Binding L-rhamnose mutarotase with an antibody Fv

The starting design is an antibody Fv, a heavy (H:) and a light (L:) variable domain, set against L-rhamnose mutarotase from Microbacteriaceae, an enzyme that interconverts the two ring forms of the sugar L-rhamnose. Residues are numbered straight along each chain as shown.

Target sequence: MGTGGQRVCFQVRVRPELLDEYRRAHEAVWPAMLREIEASGRRNYTLFLAEDGLLIGYYEADSPEASARYLAESAVAAEWEAAMGRFFLSVDGRADQDAPHLNEVFNLADQLATSSPTTAEHSAHIVGISAT

Starting binder: VH: EVQLVESGGGLVQPGGSLRLSCAASGFSVSSYRMHWVRQAPGKGLEWVASIDLSFGSISYADSVKGRFTISADTSKNTAYLQMNSLRAEDTAVYYCARASVGYGGGFLFPGTGLDYWGQGTLVTVSS VL: DIQMTQSPSSLSASVGDRVTITCRASQSVGRMLAWYQQKPGKAPKLLIYSAAKLYSGVPSRFSGSRSGTDFTLTISSLQPEDFATYYCQQGWDSPWTFGQGTKVEIK

Predicted structure:
Amino acid sequence: MGTGGQRVCFQVRVRPELLDEYRRAHEAVWPAMLREIEASGRRNYTLFLAEDGLLIGYYEADSPEASARYLAESAVAAEWEAAMGRFFLSVDGRADQDAPHLNEVFNLADQLATSSPTTAEHSAHIVGISAT
Amino acid sequence: EVQLVESGGGLVQPGGSLRLSCAASGFSVSSYRMHWVRQAPGKGLEWVASIDLSFGSISYADSVKGRFTISADTSKNTAYLQMNSLRAEDTAVYYCARASVGYGGGFLFPGTGLDYWGQGTLVTVSS
Amino acid sequence: DIQMTQSPSSLSASVGDRVTITCRASQSVGRMLAWYQQKPGKAPKLLIYSAAKLYSGVPSRFSGSRSGTDFTLTISSLQPEDFATYYCQQGWDSPWTFGQGTKVEIK
């Protein structure tokens, strides 16, 4: 079953001179935008911002494609996107910078779930590790 | 610098096979949806196939389903189009392209725009 | 399949003219619509993505808009280098279909 939730990670570049303003804009995201993110099916949507403007985004969704379609029809999301667009470098000729997906290389819960207990392991010690 | 270079086109008889390659540089093919788009002589653009390795998503135009197979090899950073049972109507320039990924407010939208294209490779299917 | 109906199929205009090309989707595609320019013997170039967003390096005389399922590409003041064929493409669902193209010729 391919619908047990997908983890999505992406990166994008925020203009370094606007980092403080970008942080402030996310201290209290519009309540309507928060509801649209939730309605789109994105869980644990978290943004991490490095000092040099690297932004790492992470979320979980049952269908990232369906989530994107929801947001592509949302007037609130379009309004938010227009308000935030000036923060990013993609417009100024950095043609190789956009929001590429990053490949997952490790997940603890997945490896715990697919680890067959060997006869040398004490499977009785495996308790509740997948709660995240 | 982002670049896409197609190869593998040529002259082939109906019922024949060809494999097209799209060598990518300046980005990883595993981070973007990759597309094949074709253009018959004097005609418009026709989408053929796409692959998104991050989500394991592959799709084809109805006109090529069952005959064409899209794939990618991340170790060579290359996408492929295996074309079997070729027909005269498959005659076209075949472009490889990368879909942009939208940004805005830090909320990722799948890009619909194909922001980088290769030069194209000609496939001619003729007896 | 989502059909993209582009009009006109061709047009002639003078340098400096305002040119408008339209594309209608057979169903809703949200904002998932792109515009491309193609010159003879060359690969297409992305102009507009997400219906109205100008791609990096594209002159500001190009703009896109959406009204429901109707999409418009506008060139506010046509330049000699804008002589080309223009295509729309929806990105909502596979097959990601293109419009049939609009050839813009300079008088």
């Amino acid at each position: 079953m391919g619908t047990g939730g997908q983890r999505v990670c992406f990166q994008v570049r925020v203009r370094p001179e606007l980092l403080d303003e970008y942080r402030r804009a996310h201290e209290a995201v519009w309540p309507a935008m928060l509801r649209e993110i939730e309605a789109s099916g994105r869980r644990n949507y978290t943004l991490f911002l490095a000092e040099d403007g690297l932004l790492i985004g992470y979320y979980e969704a049952d269908s990232p494609e369906a989530s994107a379609r929801y947001l592509a029809e949302s007037a609130v999301a379009a309004e938010w996107e227009a308000a935030m667009g000036r923060f990013f470098l993609s417009v100024d000729g950095r043609a190789d910078q956009d929001a590429p997906h990053l490949n997952e290389v490790f997940n603890l819960a997945d490896q715990l779930a697919t680890s067959s207990p060997t006869t040398a392991e004490h499977s009785a010690h495996i308790v509740g590790i997948s709660a995240t | 610098e982002v670049q896409l270079v197609e190869s593998g086109g040529g002259l082939v008889q109906p019922g024949g096979s060809l494999r097209l390659s799209c060598a990518a540089s300046g980005f990883s093919v595993s981070s973007y949806r990759m597309h094949w788009v074709r253009q018959a002589p004097g005609k418009g653009l026709e989408w053929v196939a796409s692959i998104d390795l991050s989500f394991g998503s592959i799709s084809y135009a109805d006109s090529v389903k069952g005959r064409f197979t899209i794939s990618a090899d991340t170790s060579k950073n290359t996408a492929y189009l295996q074309m079997n049972s070729l027909r005269a109507e498959d005659t076209a320039v075949y472009y490889c392209a990368r879909a942009s990924v939208g940004y805005g407010g830090g909320f990722l939208f799948p890009g619909t725009g194909l922001d980088y294209w290769g030069q194209g490779t000609l496939v001619t299917v003729s007896s | 399949d989502i059909q993209m109906t582009q009009s006109p199929s061709s047009l002639s205009a003078s340098v400096g003219d305002r040119v408008t090309i339209t594309c209608r989707a057979s169903q809703s595609v949200g904002r998932m619509l792109a515009w491309y320019q193609q010159k003879p013997g060359k690969a297409p170039k992305l102009l507009i993505y997400s219906a109205a967003k100008l791609y990096s390096g594209v002159p500001s005389r190009f703009s896109g808009s959406r009204s429901g399922t109707d999409f418009t590409l506008t060139i506010s003041s046509l330049q000699p280098e804008d002589f080309a064929t223009y295509y729309c493409q929806q990105g909502w669902d596979s097959p990601w279909t293109f419009g049939q193209g609009t050839k813009v010729e300079i008088k």

How does the starting binder sit? Its long CDR-H3 loop lies at the center. There H:Phe107 packs on the target's Met33, Ile37, Tyr45 and Trp80, H:Phe109 packs on Leu71, Ala77 and Glu81, and H:Arg98 forms a salt bridge with Asp98. CDR-H1 and CDR-H2 reach the target's His101 and its neighbors. The light chain covers the helix around Arg69, Ala72 and Glu73, with L:Arg31 paired to Glu81.

How are the answers below known? Both the structures and the binding outcomes are computed from predicted interfaces; nobody has measured them.

Say whether L:p.Trp92Tyr helps or hurts the binder's binding to the target.

Helps, by prediction, so the swap is carried forward into the parent. Residue 92 is in CDR-L3. Trp92 packs on the target's Arg69 and Glu73 and makes a backbone hydrogen bond to Arg69. Tyr92 keeps the packing, gives up that backbone bond and gains a hydrogen bond to Glu73. The likely reason is that tyrosine pairs an aromatic ring with a hydroxyl, which suits a charged neighbor.

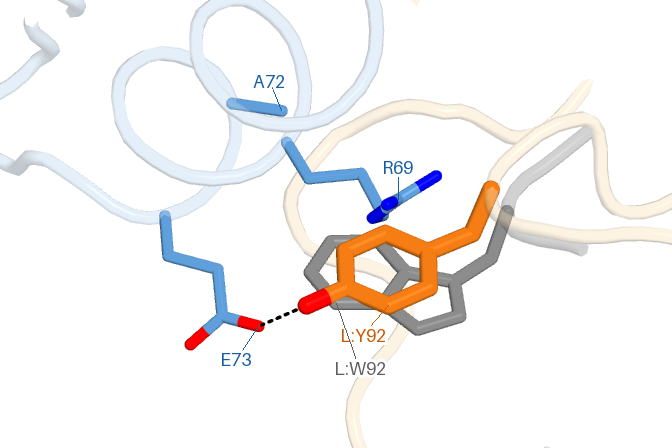
Close-up of L:p.Trp92Tyr, old side chain gray and new one orange, with the target's Arg69, Ala72 and Glu73 in blue. Dashes in these pictures mark polar contacts in a single prediction; the text counts only contacts that most of the models share.

Does H:p.Tyr32Asn/H:p.Leu108Met make this binder a better binder?

No, a worse one, and by a large predicted margin; the parent stays as it was. In CDR-H1, Tyr32 packs on the target's Asp98 and Pro100, while Asn32 is left with only a faint touch on Pro100. In CDR-H3, Met108 still packs on Phe10, adds His101 and has a backbone hydrogen bond to Arg42. L:Tyr92 also loses its packing on Glu73. The smaller, non-aromatic Asn32 may account for some of the loss, but the two swaps are not separated.

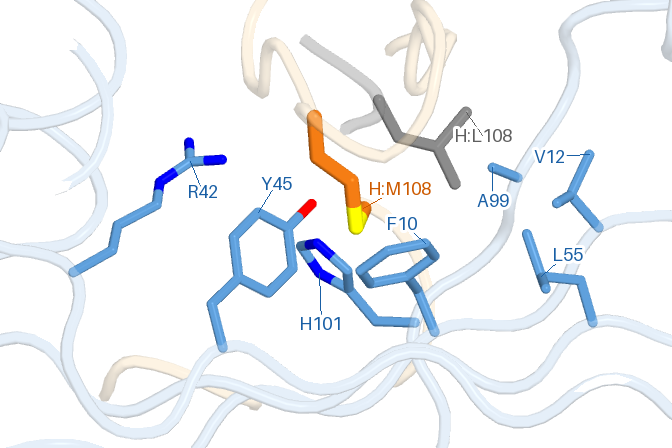
Close-up of H:p.Leu108Met, with the target's Phe10, Arg42, Tyr45 and His101 among the residues drawn.

Should I expect H:p.Phe55Leu/L:p.Lys53Asn to boost binding?

Yes, a boost is likely according to the model, and both swaps join the parent. In CDR-H2, Phe55 packs on the target's Val8, Pro64 and His101. Leu55 keeps Pro64 and His101, drops Val8 and gains a backbone hydrogen bond to Gln6. In CDR-L2, Lys53 gives up its salt bridge with Glu81, and Asn53 settles on nothing in particular. The whole pose shifts, H:Ser54 gains a hydrogen bond to His101, and L:Asp93 packs on Arg69. The contacts do not say which swap matters more.

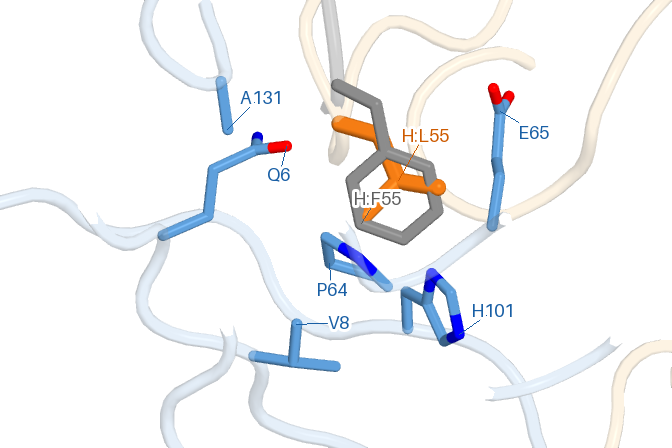
Close-up of H:p.Phe55Leu, with the target's Gln6, Val8, Pro64 and His101 among the residues drawn.

Does H:p.Gly104His/L:p.Ser56Asp make this binder a weaker binder of the target?

Yes, weaker, in the prediction, so neither swap is kept. In CDR-H3, Gly104 only brushes the target's Phe88 and Gln97, whereas His104 packs on Glu81 and Asp96 and hydrogen-bonds to Asp96. In CDR-L2, Ser56 packs on Asp96 and makes a backbone hydrogen bond to it; Asp56 packs on Arg94 instead. H:Tyr116 also loses a hydrogen bond to Arg94. One possible reason is that an acidic side chain at 56 is poorly placed near the acidic Asp96, though the round cannot assign the blame.

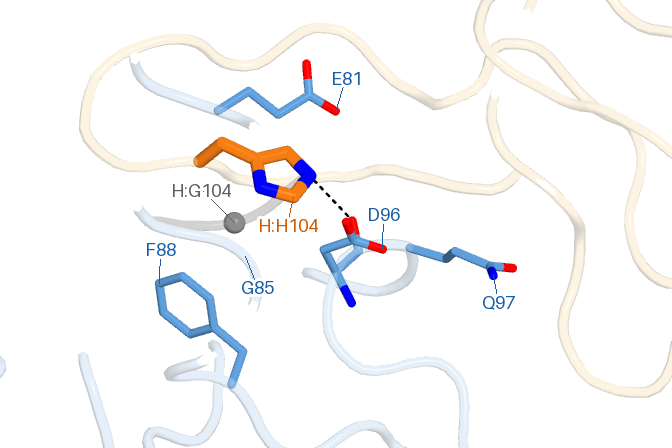
Close-up of H:p.Gly104His, with the target's Glu81, Phe88, Asp96 and Gln97 among the residues drawn.

In a hypothetical where the parent acquires H:p.Pro110Phe/H:p.Asp115Gly, which direction would binding move?

Upward, most likely, by the computed ranking, and the parent takes on both swaps. Each residue is in CDR-H3. Pro110 packs on the target's Ala68, and so does Phe110. Residue 115 has no lasting contact in the parent, as aspartate or as glycine. L:Ser56 loses its backbone hydrogen bond to Asp96. Phe110 may help by offering a larger nonpolar surface beside Ala68, but the contact list barely changes and leaves the gain largely unexplained.

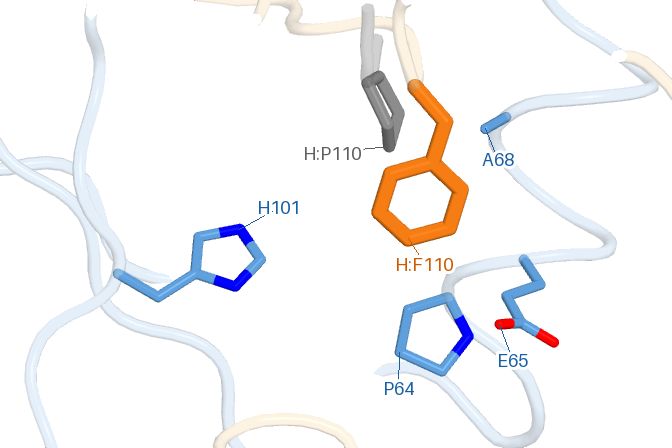
Close-up of H:p.Pro110Phe, with the target's Pro64, Glu65, Ala68 and His101 drawn.

I'd welcome your opinion on whether H:p.Val101Thr/H:p.Tyr103Ser/H:p.Gly111Glu/L:p.Ala52Ser pushes the affinity of the binder up or down.

Up, as predicted, and all four swaps enter the parent. Three are in CDR-H3. Val101 hardly meets the target's Gln97 and Ala99, while Thr101 hydrogen-bonds to the backbone of Gln97. Tyr103 packs on Phe88, and Ser103 gives that up for a glancing touch on Glu81. Glu111 only grazes Ala99, and L:Ser52, in CDR-L2, meets nothing, like the alanine before it. Elsewhere, H:Phe109 gains packing on Trp80 and a backbone hydrogen bond to Arg42, and L:Tyr49 hydrogen-bonds to the backbone of Asp96, while L:Arg31 loses a bond to the backbone of Ser74. Threonine's hydroxyl, which valine lacks, plausibly contributes, but no swap is tested alone.

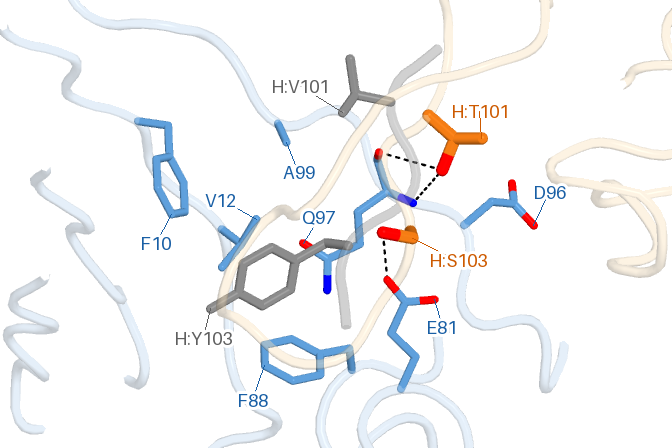
Close-up of H:p.Tyr103Ser and H:p.Val101Thr, with the target's Glu81, Phe88, Gln97 and Ala99 among the residues drawn.

Say whether H:p.Tyr32Glu/H:p.Ser100Tyr/H:p.Gly105Ser/L:p.Arg31Lys hurts or helps the binder's binding to the target.

Hurts, with a large predicted drop, and the parent is unchanged. The model cannot place this version reliably, so its new contacts cannot be read. What is at stake is clearer. H:Tyr32 packs on the target's Asp98 and Pro100. H:Gly105 sits close to Tyr22, Trp80, Glu81, Met84 and Phe88. L:Arg31, in CDR-L1, holds Glu81 through a salt bridge and also bonds to the backbone of Leu71 and Ala72. H:Ser100 has no steady contact to lose. Glu32 would bring a negative charge toward Asp98, a possible part of the trouble, but four swaps arrive together.

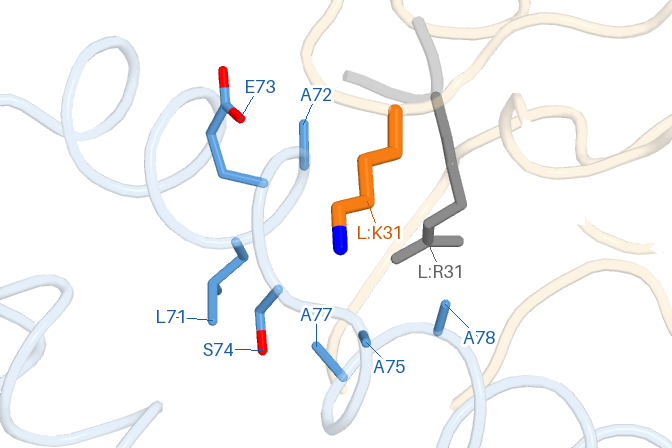
Close-up of L:p.Arg31Lys, with the target's Leu71, Ala72, Glu73 and Ala78 among the residues drawn.

Does L:p.Met32Val/L:p.Leu54Phe make this binder a better binder?

No, it's no different as far as the prediction can tell, and the parent keeps Met32 and Leu54. In CDR-L1, Met32 packs on the target's Ala68 and Ala72, while the shorter Val32 scarcely reaches Ala72. In CDR-L2, Phe54 still packs on Arg94 and adds a backbone-to-backbone hydrogen bond with Ala95. H:Phe107 gains Val29. H:Leu108 trades Phe10, Ala99 and its backbone bond to Arg42 for Leu71 and Ala77. Gains and losses appear to offset each other.

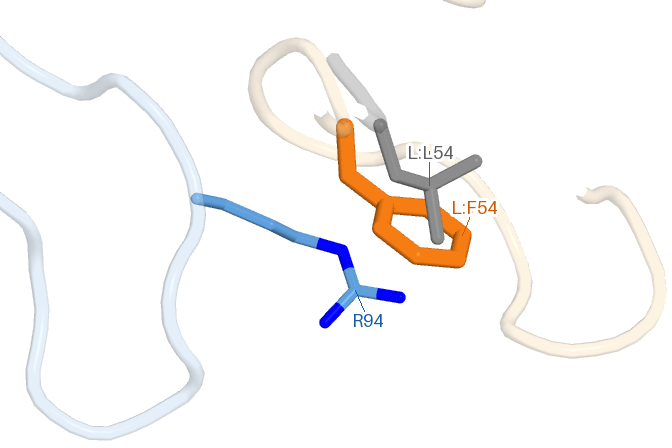
Close-up of L:p.Leu54Phe, with the target's Arg94 drawn.

Should I expect H:p.Gly105Asn/L:p.Tyr92Leu to boost binding?

No, expect a decline, and a steep one in the model; the parent stands. H:Asn105 finds no steady partner among the target residues that surround Gly105. L:Leu92 still packs on Arg69 but loses both the packing and the hydrogen bond to Glu73. The pose shifts, and H:Leu108 loses Phe10, Ala99 and its backbone bond to Arg42. Leucine has no polar group to offer Glu73, which probably costs something, though Asn105 may cost as much or more.

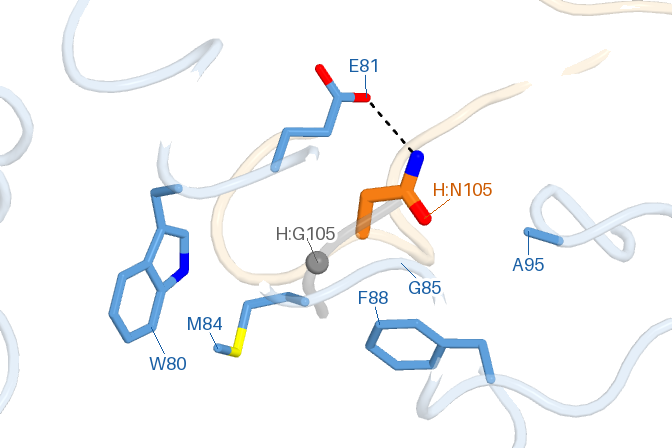
Close-up of H:p.Gly105Asn, with the target's Trp80, Glu81, Met84 and Phe88 among the residues drawn.

Does H:p.Gly105Leu make this binder a weaker binder of the target?

Yes, weaker, and by a large predicted margin, so Gly105 remains. This swap comes alone, so the loss belongs to it. Leu105 packs on the target's Phe10, and the pose shifts. H:Leu108 loses its own packing on Phe10, and H:Phe107 and H:Leu108 both lose backbone hydrogen bonds to Arg42. L:Arg31 gains contacts with Ala72 and the backbone of Ser74, which do not make up for it. The likeliest reading is that this crowded spot has little room for a side chain.

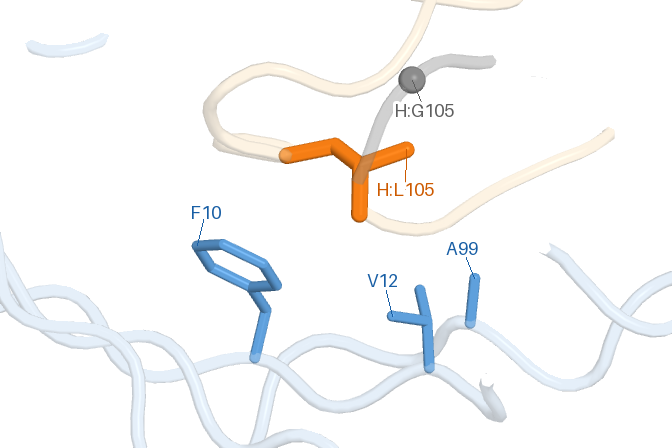
Close-up of H:p.Gly105Leu, the old binder laid onto the new pose, with the target's Phe10, Val12 and Ala99 drawn.

In a hypothetical where the parent acquires H:p.Leu55Lys/L:p.Leu54Asp, which direction would binding move?

Downward, most likely, on the computed estimate, and both leucines stay. H:Leu55 packs on the target's Pro64 and makes a backbone hydrogen bond to Gln6; Lys55 merely skims Gln6, Pro64, Glu65 and His101. L:Asp54 gives up packing on Arg94 for a backbone hydrogen bond to Gln97, where L:Tyr49 and L:Tyr55 also gain contacts. Meanwhile H:Ser54 loses His101, H:Ser57 loses its hydrogen bond to Glu65, and H:Phe109 loses Glu81. A charged lysine probably suits Pro64 less well than leucine does, but the swaps are not separated.

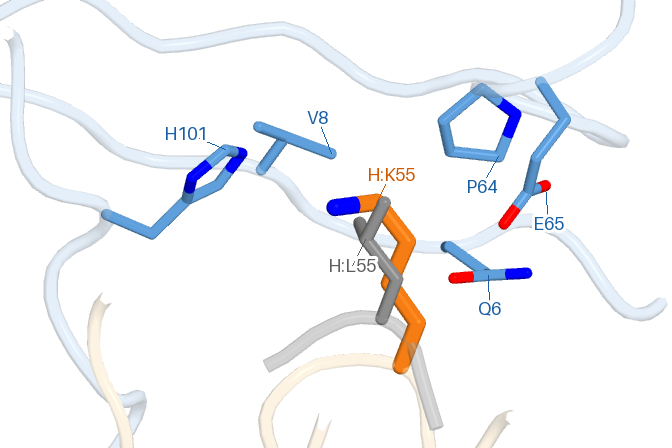
Close-up of H:p.Leu55Lys, with the target's Gln6, Pro64, Glu65 and His101 among the residues drawn.

I'd welcome your opinion on whether H:p.Gly105Asn/L:p.Gly30Ile pushes the affinity of the binder up or down.

Down, by a wide predicted margin, and the parent keeps both glycines. This time H:Asn105 packs on the target's Phe88. In CDR-L1, Ile30 packs on Arg69 and Glu73, where Gly30 hardly reaches Ala72 and Glu73. H:Tyr32 gains a hydrogen bond to Asp98. Yet the pose shifts, H:Ser57 loses Glu65, and H:Leu108 loses Phe10 and Ala99. Added bulk at 105 is a plausible cause, although Ile30 could share in it.

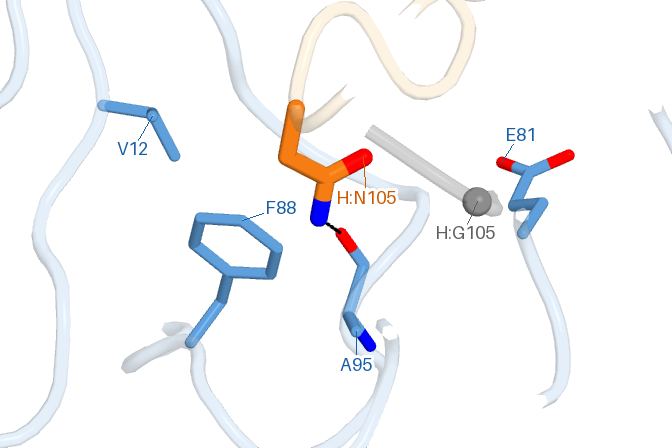
Close-up of H:p.Gly105Asn, the old binder laid onto the new pose, with the target's Val12, Glu81, Phe88 and Ala95 drawn.

Say whether H:p.Arg98Thr/L:p.Tyr55Glu/L:p.Ser56Phe/L:p.Tyr92Trp hurts or helps the binder's binding to the target.

Hurts, and the predicted loss is large; none of the four is kept. H:Arg98, in CDR-H3, holds the target's Asp98 in a salt bridge, and Thr98 holds nothing. L:Glu55 gains a salt bridge with Arg94 but loses a backbone bond there and packing on Asp96. L:Phe56 packs on Gly93 and Arg94 in place of Ser56's hydrogen bonds to Asp96. L:Trp92 regains the backbone bond to Arg69 and loses the hydrogen bond to Glu73. H:Ser57, H:Leu108 and L:Tyr49 each lose a contact too. Uncharged threonine cannot replace arginine's salt bridge, a likely part of the loss.

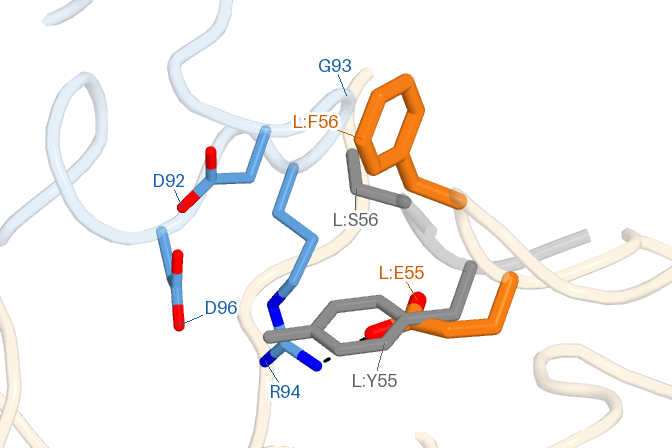
Close-up of L:p.Ser56Phe and L:p.Tyr55Glu, with the target's Asp92, Gly93, Arg94 and Asp96 drawn.

Does H:p.Thr101Ser/H:p.Gly106Phe make this binder a better binder?

No, a worse one, far worse in the prediction, and the parent is untouched. Ser101 packs on the target's Asp98 and Ala99 but loses the hydrogen bond to the backbone of Gln97. Gly106 lies near Phe10, Val12, Tyr22, Leu47, Leu55 and Phe88, while Phe106 only brushes Tyr45. H:Arg98 loses its salt bridge with Asp98, H:Leu108 loses Ala99 and H:Phe109 loses Met33, while L:Arg31 gains Ala72. A large aromatic ring probably does not fit where glycine sits, though Ser101 changes at the same time.

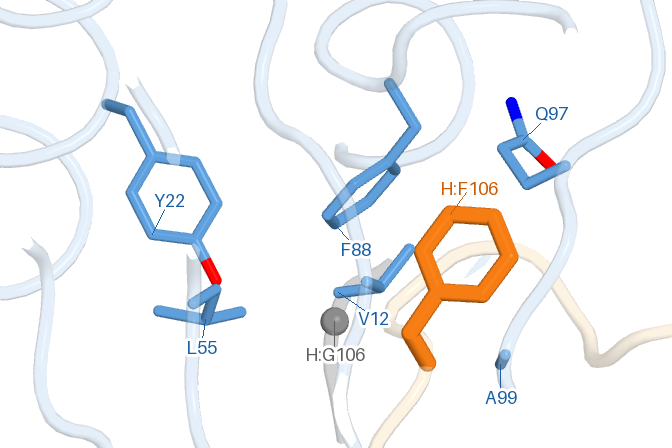
Close-up of H:p.Gly106Phe, with the target's Tyr22, Leu55, Phe88 and Gln97 among the residues drawn.

Which design comes out on top? It is the parent built by L:p.Trp92Tyr, then H:p.Phe55Leu/L:p.Lys53Asn, then H:p.Pro110Phe/H:p.Asp115Gly, then H:p.Val101Thr/H:p.Tyr103Ser/H:p.Gly111Glu/L:p.Ala52Ser. It is predicted to bind far better than the starting design.

Best binder: VH: EVQLVESGGGLVQPGGSLRLSCAASGFSVSSYRMHWVRQAPGKGLEWVASIDLSLGSISYADSVKGRFTISADTSKNTAYLQMNSLRAEDTAVYYCARASTGSGGGFLFFETGLGYWGQGTLVTVSS VL: DIQMTQSPSSLSASVGDRVTITCRASQSVGRMLAWYQQKPGKAPKLLIYSASNLYSGVPSRFSGSRSGTDFTLTISSLQPEDFATYYCQQGYDSPWTFGQGTKVEIK

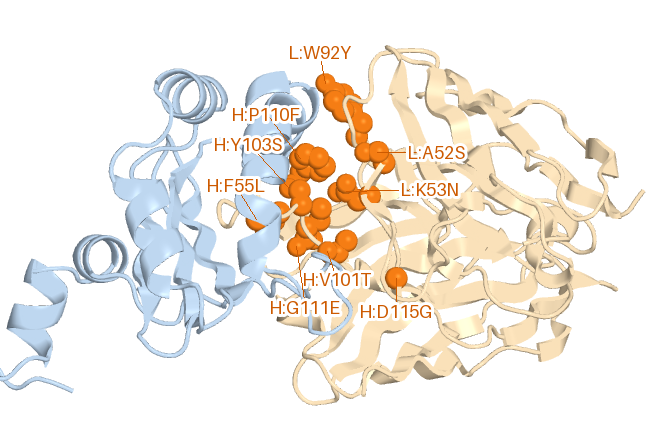
The whole final complex, target pale blue and binder pale orange, with side chains that differ from the start as orange spheres.

What, then, does this target want from a binder? The predictions favor a CDR-H3 with nonpolar side chains at H:107 to H:110, set against Phe10, Ile37, Ala68, Leu71 and Trp80. They favor glycine at H:105: leucine alone is costly there, and serine and asparagine appear only in losing combinations. Glycine at H:106 looks similar, on thinner evidence.

Around that center, they favor polar and charged partners: H:Arg98 for Asp98, L:Arg31 for Glu81, and L:Tyr92 for Arg69 and Glu73. Tyrosine at L:92 has the clearest support, since it beats tryptophan in a direct comparison. H:Thr101, H:Tyr32 and L:Ser56 also look worth keeping, and leucine at H:55 looks better than lysine, but these swaps always came with others. What to avoid, on this evidence, is bulk at H:105 and, more tentatively, acidic side chains near Asp96 and Asp98 or the loss of H:Arg98.